Engineer: The target is an HMA domain-containing protein from Microcystis, possibly just one domain of it: MLVFSYKVTEVTTMTITLKVPSIACEGCANTITKAINNQQPAAQISVDVANKIVTVETTASRAEIAQWISEVGHTVESGSES

The starting design is an antibody Fv: VH: QVQLVQSGAEVKKPGSSVKVSCKASGGTSIYYAISWVRQAPGQGLEWMGWINRFVGTPNYAQKFQGRVIITADESSNTAYMELNSLKSEDTAVYYCAKSIDDSTPTTVTIRPDAFDIWGQGTMVTVSS VL: DIVLTQTPLSLPVSLGDQASISCRSSQSVVDSFGNNRFHWYLQKPGQSPKLLIYKVSNRASGVPDRFSGSGSGTDFTLKISRVEAEDLGVYFCSQVGFLGRLTFGAGTKLELK

Co-folded model of the target and the binder:
């Protein structure tokens, strides 16, 4: 295992917010949380079931988070512009 | 209100392992994280790691990576912390603790945060 | 990891005194929503720690209003307006940082003169 100096900046650490219209219940929240935590065990996830919003503190990119959510059968909106 | 009840005190020899249980009961929400915190005699508090009991994937403080195993059994509402390769400096009281339920009626959040409920502690003594 | 530095480490008081305990973090503890995930615990002799103040200024259930918390960023303060005998013990600050990494201050012992 490499020992990192903390020179690696945490600037890529962000709260990522995704709209996931396929969310219907708390079971979806658990499925989505598991999908993300299997790849990023330390990620902090909050799922707003009513508004269908997933919020993640992570070092992963938005694209990666969206991909992992999609792999478990949930639909992620691709961007803004409503 | 959730209650956390831990297994009893243990005396261990160096090089052995200990496994402490933490059984949760009561409360209206099941959406919370369980953390393990230890306190050596006369010392401060040291966070060891946490588990999201529904995902089952633990997260460890770097100091304990490779020696600690945190698990959960959803069917019995019990979390476990196992510490291997014990040394005399592992003599401490080991606590389990529940993070506050940060969820709203429509939002599910399971993460480490403030510990609003603590187990009674389990004294582990490591001596020759 | 974020280091929390508590001052003083020992705070002798008389009952009825005001008391103030400081905790300084090595980095800002503000989360991505602008909230400080910064907490205070009280541990009485022979007992488990108990949550006193969460998210800087919110009193936990059953905590009397003589306890107040304040601060932001890196500097946080716990105040007790009138110390009572039940308030004696060790006060710990804590924070939850990036990816849920949690640390505690070393503690401040509130004790009678």
């Amino acid at each position: 295992m490499l020992v990192f100096s903390y020179k690696v900046t945490e600037v890529t650490t962000m709260t990522i917010t995704l709209k996931v219209p396929s969310i219907a219940c708390e079971g979806c929240a658990n499925t989505i949380t598991k999908a993300i935590n299997n790849q990023q065990p330390a990620a902090q996830i909050s799922v707003d079931v009513a508004n269908k919003i997933v919020t993640v503190e992570t070092t992963a990119s938005r694209a990666e988070i969206a991909q992992w959510i999609s792999e478990v059968g949930h639909t992620v909106e691709s961007g803004s512009e409503s | 209100q959730v209650q956390l009840v831990q297994s009893g005190a243990e005396v261990k020899k160096p090089g052995s392992s200990v496994k402490v249980s933490c059984k949760a009961s009561g409360g209206t929400s099941i959406y919370y994280a369980i953390s393990w915190v230890r306190q050596a005699p006369g010392q401060g508090l040291e966070w060891m790691g946490w588990i999201n009991r529904f995902v089952g994937t633990p997260n460890y403080a770097q100091k304990f990576q490779g020696r600690v195993i945190i698990t959960a059994d959803e069917s019995s509402n019990t979390a476990y912390m196992e510490l291997n390769s014990l040394k005399s400096e592992d003599t401490a009281v080991y606590y389990c603790a529940k993070s506050i339920d940060d969820s709203t009626p429509t939002t599910v959040t399971i993460r480490p945060d403030a510990f609003d409920i603590w187990g009674q502690g389990t004294m582990v003594t490591v001596s020759s | 990891d974020i280091v929390l530095t508590q001052t003083p480490l020992s705070l002798p008081v008389s009952l009825g005194d005001q008391a103030s305990i400081s905790c300084r973090s090595s980095q800002s503890v503000v989360d991505s929503f602008g909230n400080n995930r910064f907490h205070w615990y009280l541990q009485k002799p022979g007992q488990s720690p108990k949550l006193l103040i969460y998210k800087v200024s919110n009193r936990a259930s059953g905590v009397p209003d003589r306890f107040s918390g304040s601060g932001s960023g890196t500097d946080f303060t716990l105040k007790i307006s009138r110390v009572e005998a039940e308030d004696l013990g060790v006060y710990f600050c804590s924070q939850v940082g990036f990816l849920g990494r949690l640390t505690f201050g070393a503690g401040t012992k509130l004790e009678l003169k």

How does it sit?

Analyst: Every structure and binding effect here is inferred by computation, not observed. Numbering is sequential along each chain.

CDR-H3 lies along a target strand, where VH Thr106 and Val108 pair backbones with the target's Val49 and Val47, and VH Thr109 hydrogen-bonds to its Ser46. VH Tyr31 and Val55 meet a target helix, while VH Thr57 and Asn59 touch the following loop. VL reaches the target's Thr13, Thr15, Ala42, Thr55 and Glu57.

Engineer: What does VH R111F with VL L99K do?

Analyst: It ranks far worse than the start. VH Arg111 only grazes the target's Gln44, and VL Leu99 rests on its Ala42. The variant has no reliable pose, so I can't describe new contacts or blame either change.

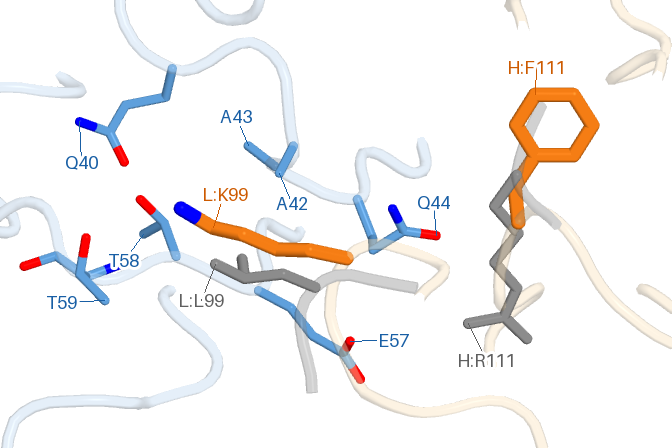
VH R111F and VL L99K laid onto the earlier pose near target Ala42 and Gln44, with old side chains gray, new ones orange and target residues blue. Here and below, any dashes link polar atoms that lie close in one sampled model; the description keeps to bonds found in a majority of the models.

Engineer: And VH T57I with VL F98L?

Analyst: That pair ranks far better and becomes the current lead. In CDR-H2, Thr57 touches only the target's Pro41, whereas isoleucine also reaches helix residues Lys34, Asn37 and Asn38. In CDR-L3, Leu98 keeps the contact with target Thr13 and adds Glu57. Broader packing is a plausible reason, though neither change can take the credit alone.

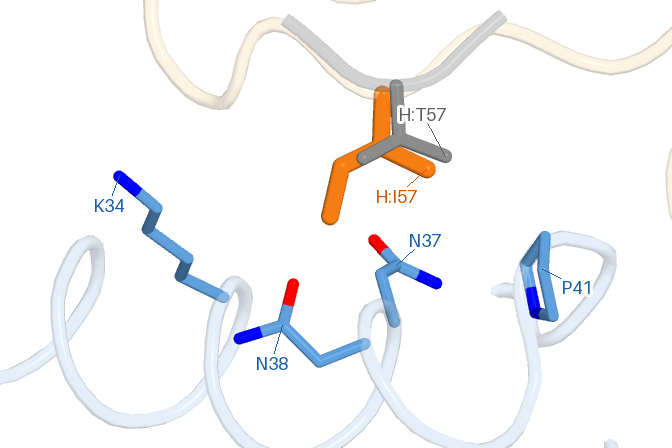
VH T57I beside target Lys34, Asn37, Asn38 and Pro41.

Engineer: What about VH T106H/P112L, in CDR-H3?

Analyst: It is predicted to bind far worse than the current lead. His106 keeps threonine's backbone bond to target Val49 and its packing on Ala50. Leu112 gains a backbone bond to target Gln44, which proline hardly touches, and VH Ile110 pairs with target Ile45. These contacts don't explain the loss.

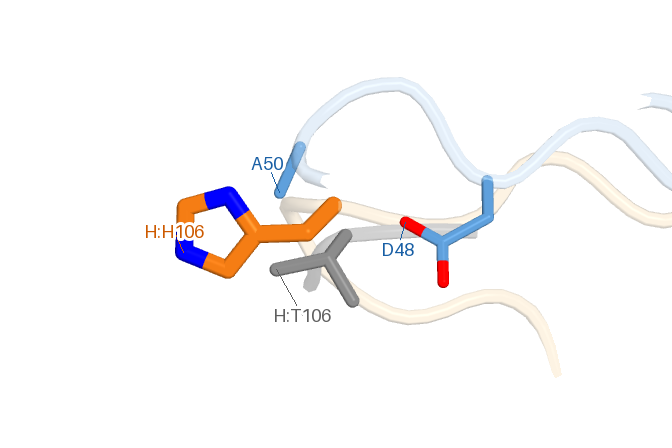
VH T106H with target Asp48 and Ala50.

Engineer: How does VH V108I fare?

Analyst: It ranks better, so it joins the current lead. The backbone pairing with target Val47 holds, while the side chain's packing shifts from Ala29 to Glu26 on the target helix. Isoleucine keeps valine's strand-friendly branching, and its extra carbon may fill that space more fully.

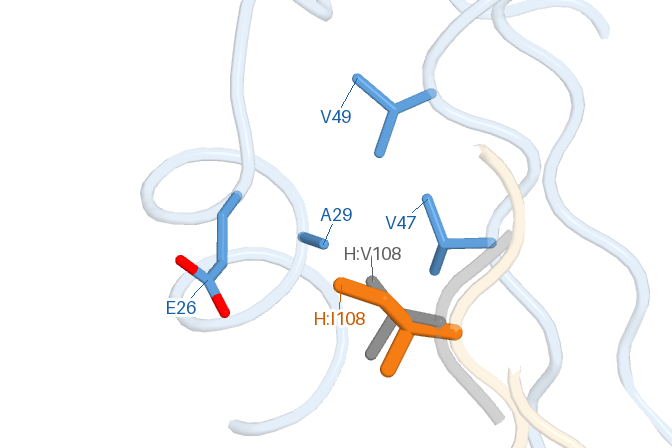
VH V108I among target Glu26, Ala29, Val47 and Val49.

Engineer: What happens with VL F33Y?

Analyst: The design ranks about the same, and the current lead stays. Phe33 in CDR-L1 lies against the target's Thr55, while tyrosine makes no lasting contact. That packing apparently contributes little.

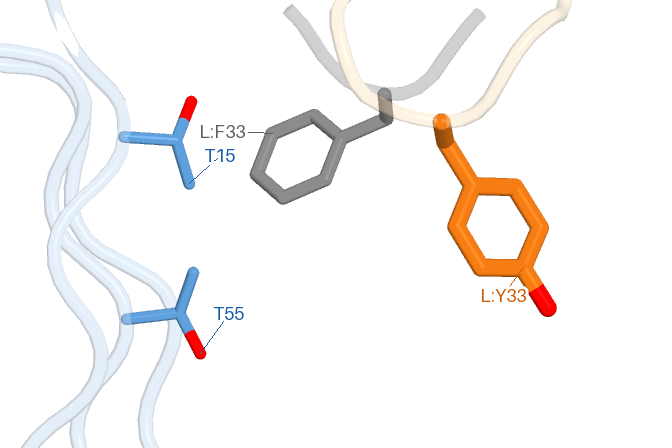
VL F33Y near target Thr15 and Thr55.

Engineer: And VH T109E?

Analyst: Predicted binding is far worse. Glutamate still packs against and hydrogen-bonds to target Ser46. VH Ile108 picks up target Ala29, but VH Thr107 loses target Asp48. The new negative charge may sit poorly near that aspartate, and glutamate also suits a strand less well than threonine.

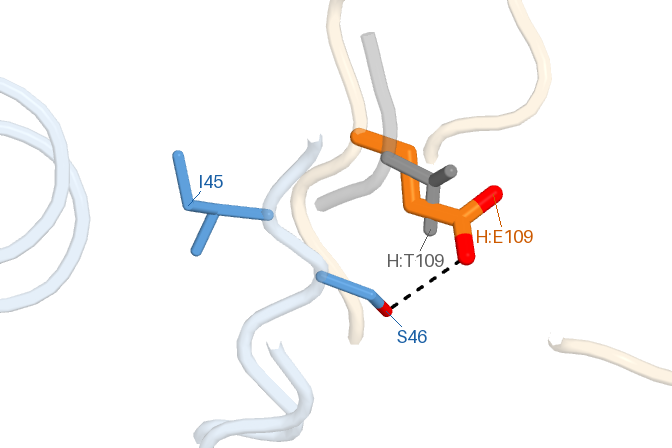
VH T109E beside target Ile45 and Ser46.

Engineer: What does VH N52D do?

Analyst: It ranks far worse than the current lead. Asn52 in CDR-H2 just brushes the target's Thr33 and Asn37, and aspartate holds no stable contact. So small a contact loss explains little. An unpartnered charge near the interface, or a disturbed loop, could be the cost.

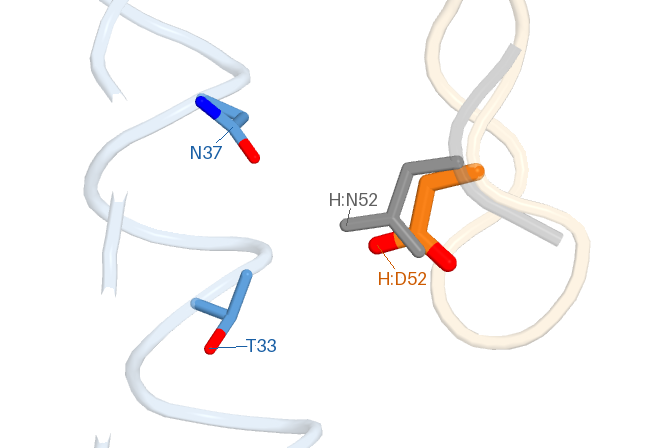
VH N52D near target Thr33 and Asn37.

Engineer: What about VH P112L by itself?

Analyst: That ranks worse. Leucine again offers the backbone bond to target Gln44 that proline lacks. VH Phe54 gains packing on target Thr33, and VL Arg37 regains a salt bridge to target Glu57 seen at the start. However, VH Ile57 loses target Lys34, and VL Leu99 loses its packing on Glu57. Proline's rigid ring may be holding CDR-H3 in a useful shape.

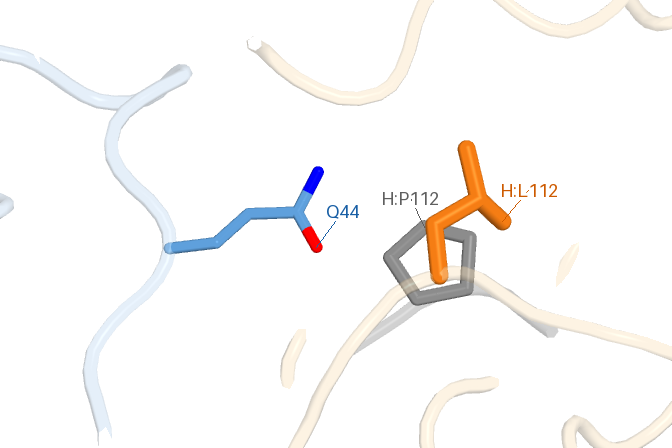
VH P112L beside target Gln44.

Engineer: Suppose VH P112L comes with VL L99F?

Analyst: Together they are predicted to bind far worse. In the current lead, VL Leu99 packs on target Thr13, Ala42 and Glu57, with a backbone bond to Glu57. Phenylalanine keeps only Ala42, turning to Gln40, Thr58 and Thr59. VH Leu112 bonds to target Gln44 as before, and VH Ile57 again loses target Lys34. VL Asp31 also nears the like-charged target Glu57. Since P112L alone costs less, the aromatic ring probably adds to the penalty.

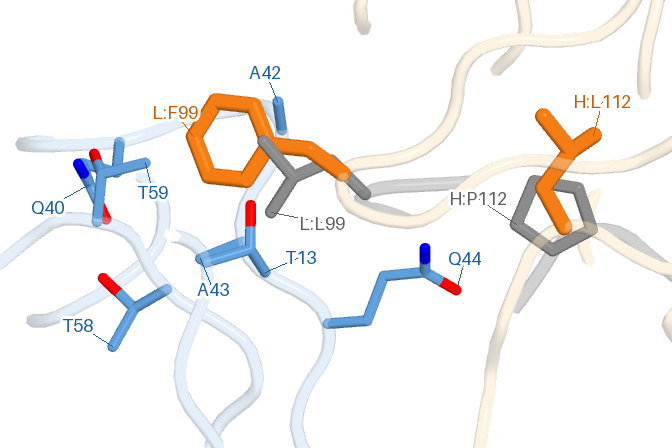
VL L99F and VH P112L with target Thr13, Ala42, Gln44, Thr58 and Thr59.

Engineer: How about VH V55S/N59Y, in CDR-H2?

Analyst: The pair ranks far worse. Valine packs on target Thr33 and Lys34, while serine gives up Thr33 and hydrogen-bonds to Asn37. Tyr59 touches target Pro41 and Ala42 just as asparagine does, and VH Ile57 loses target Lys34. Thinner packing on the helix may matter, but this design can't separate the changes.

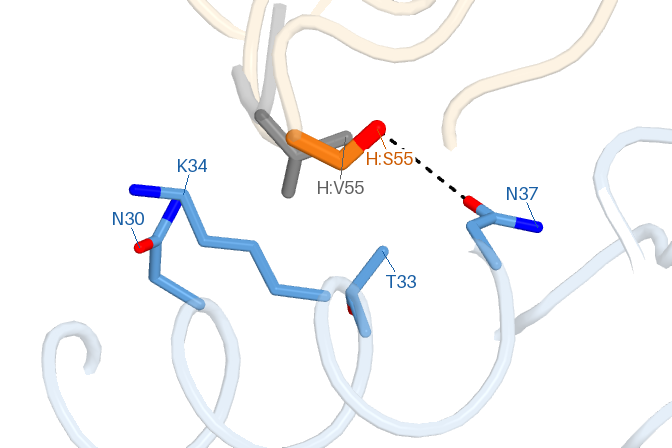
VH V55S beside target Asn30, Thr33, Lys34 and Asn37.

Engineer: And VL S32K/L99Y?

Analyst: It is predicted to bind far worse than the current lead. Ser32 hydrogen-bonds to target Thr15 and Glu57, whereas lysine merely packs on Thr15 and Thr55, with no salt bridge. Tyr99 abandons leucine's contacts for target Thr58 and Thr59. VL Arg37 gains a bond to target Gln44, and VH Asn59 loses target Pro41. Both changes give up bonds to Glu57, so either could be responsible.

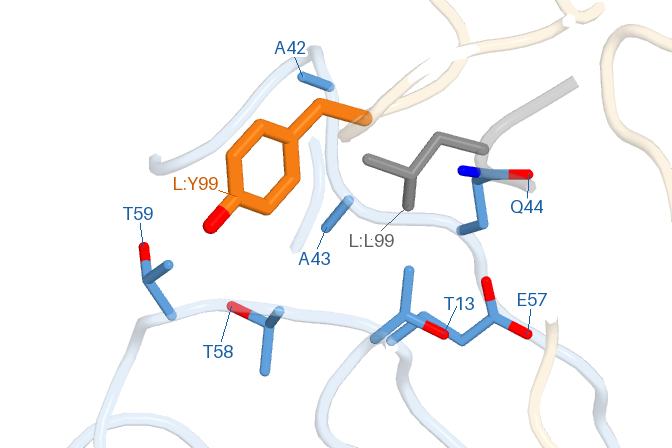
VL L99Y near target Thr13, Ala42, Glu57, Thr58 and Thr59.

Engineer: What does VH P112F give?

Analyst: A design that ranks far worse. Like proline, phenylalanine scarcely meets target Gln44. VH Phe54 gains target Thr33 and VH Ile110 pairs with target Ile45, but VL Leu99 lets go of target Thr13 and Glu57, and VL Asp31 approaches that glutamate. With leucine also unfavorable here, I infer that replacing proline unsettles the neighboring VL contacts.

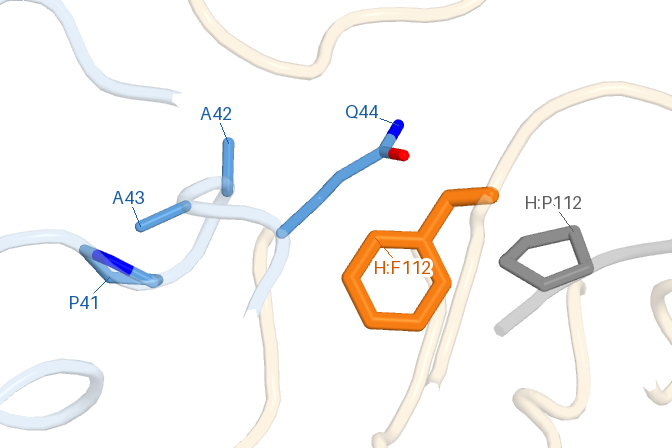
VH P112F with target Pro41, Ala42, Ala43 and Gln44.

Engineer: What about VL L98N/L99I?

Analyst: Its predicted binding is far worse. Both leucines pack on target Thr13 and Glu57 in the current lead, but the variant's placement is too uncertain to read. Asparagine is more polar and isoleucine branches nearer the backbone, and either might spoil the fit.

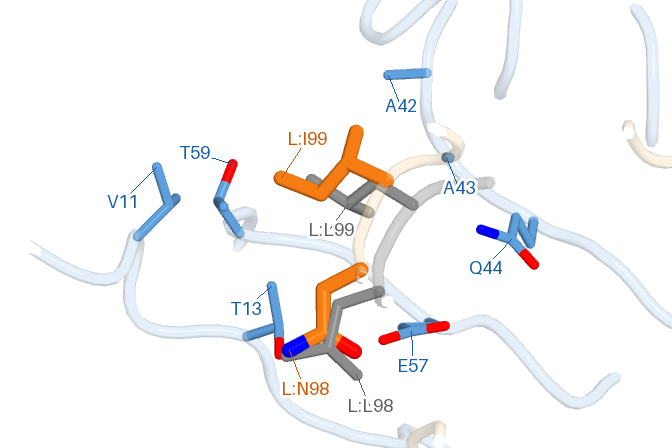
VL L98N/L99I near target Thr13, Ala42 and Glu57.

Engineer: And VH P58N?

Analyst: It ranks far worse, with no dependable pose. Pro58 makes only glancing contact with target Pro41, so its value may lie in shaping CDR-H2 between VH Ile57 and Asn59, which both touch the target.

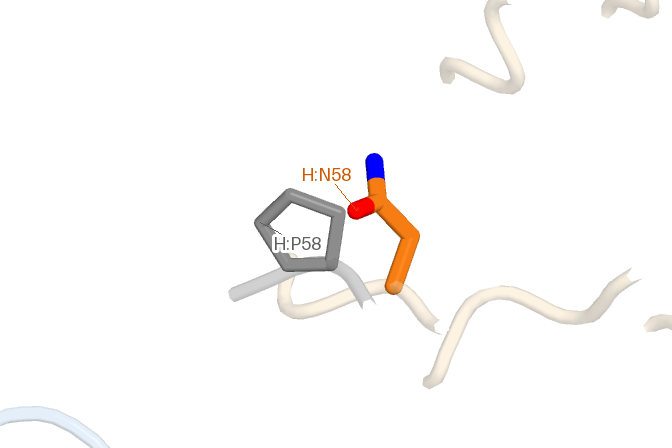
VH P58N, with no target residue close enough to be drawn.

Engineer: How does VH N59Y do alone?

Analyst: It ranks worse. Both side chains pack on target Pro41 and Ala42, so the contacts don't say why. The drop is smaller than with V55S/N59Y, suggesting that serine carries its own cost there.

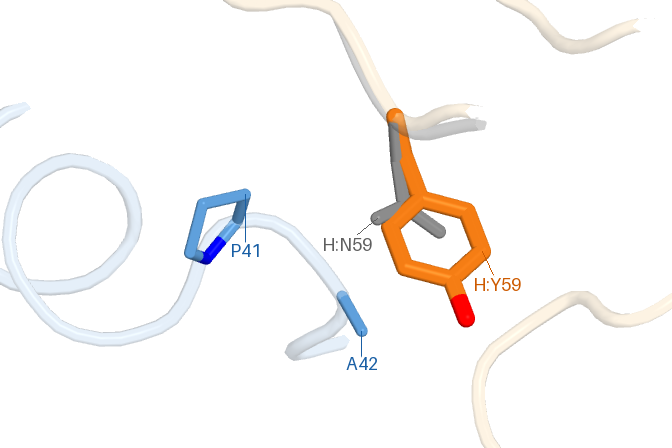
VH N59Y beside target Pro41 and Ala42.

Engineer: And VH V55T?

Analyst: It is predicted to bind better and becomes the current lead. Threonine packs on target Thr33 and Lys34 just as valine does, so the contacts leave the gain unexplained. It keeps the branched shape that serine lacks, and its hydroxyl may suit this polar helix face.

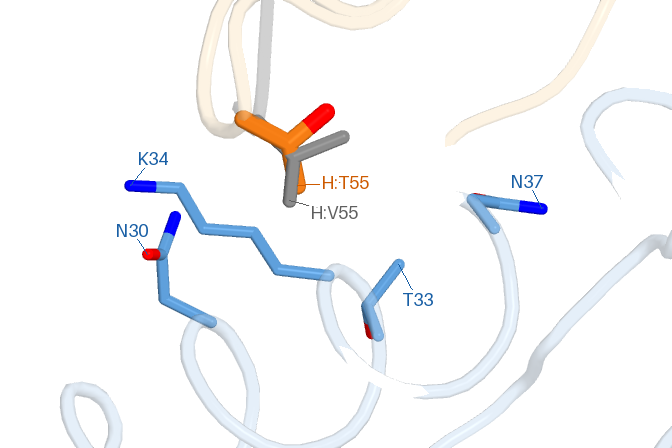
VH V55T beside target Asn30, Thr33, Lys34 and Asn37.

Engineer: Which design is best overall?

Analyst: The one carrying VH V55T/T57I/V108I and VL F98L. It ranks far better than the start, and its interface is confidently predicted. Its sequence is: VH: QVQLVQSGAEVKKPGSSVKVSCKASGGTSIYYAISWVRQAPGQGLEWMGWINRFTGIPNYAQKFQGRVIITADESSNTAYMELNSLKSEDTAVYYCAKSIDDSTPTTITIRPDAFDIWGQGTMVTVSS VL: DIVLTQTPLSLPVSLGDQASISCRSSQSVVDSFGNNRFHWYLQKPGQSPKLLIYKVSNRASGVPDRFSGSGSGTDFTLKISRVEAEDLGVYFCSQVGLLGRLTFGAGTKLELK

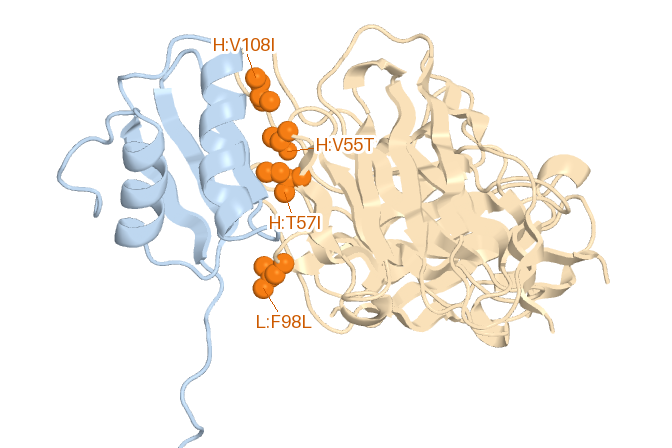
The whole final complex, with the target pale blue, the binder pale orange and side chains that differ from the start as orange spheres.

Engineer: What does this target want from a binder?

Analyst: The predictions favor a CDR-H3 that pairs backbones with target Val47 and Val49, with isoleucine at VH 108 and threonine at VH 109 facing Ser46. On the target helix, they favor VH Tyr31 at Glu26, VH Phe54 at Asn30, and branched side chains, VH Thr55 and Ile57, across Thr33, Lys34 and Asn37. Compact VH Asn59 suits the target's Pro41 and Ala42. VL Leu98 and Leu99 cover target Thr13, with Leu99 also bonding to Glu57, although the gains from Leu98 and VH Ile57 are only seen together.

They disfavor acidic residues at VH 52 and 109, tyrosine at VH 59 and replacing VH Pro58 or Pro112, even though those prolines hardly touch the target. Every design replacing VL Leu99 also ranks far worse, though always alongside another change. A new hydrogen bond seems a poor trade when the packing around it slips.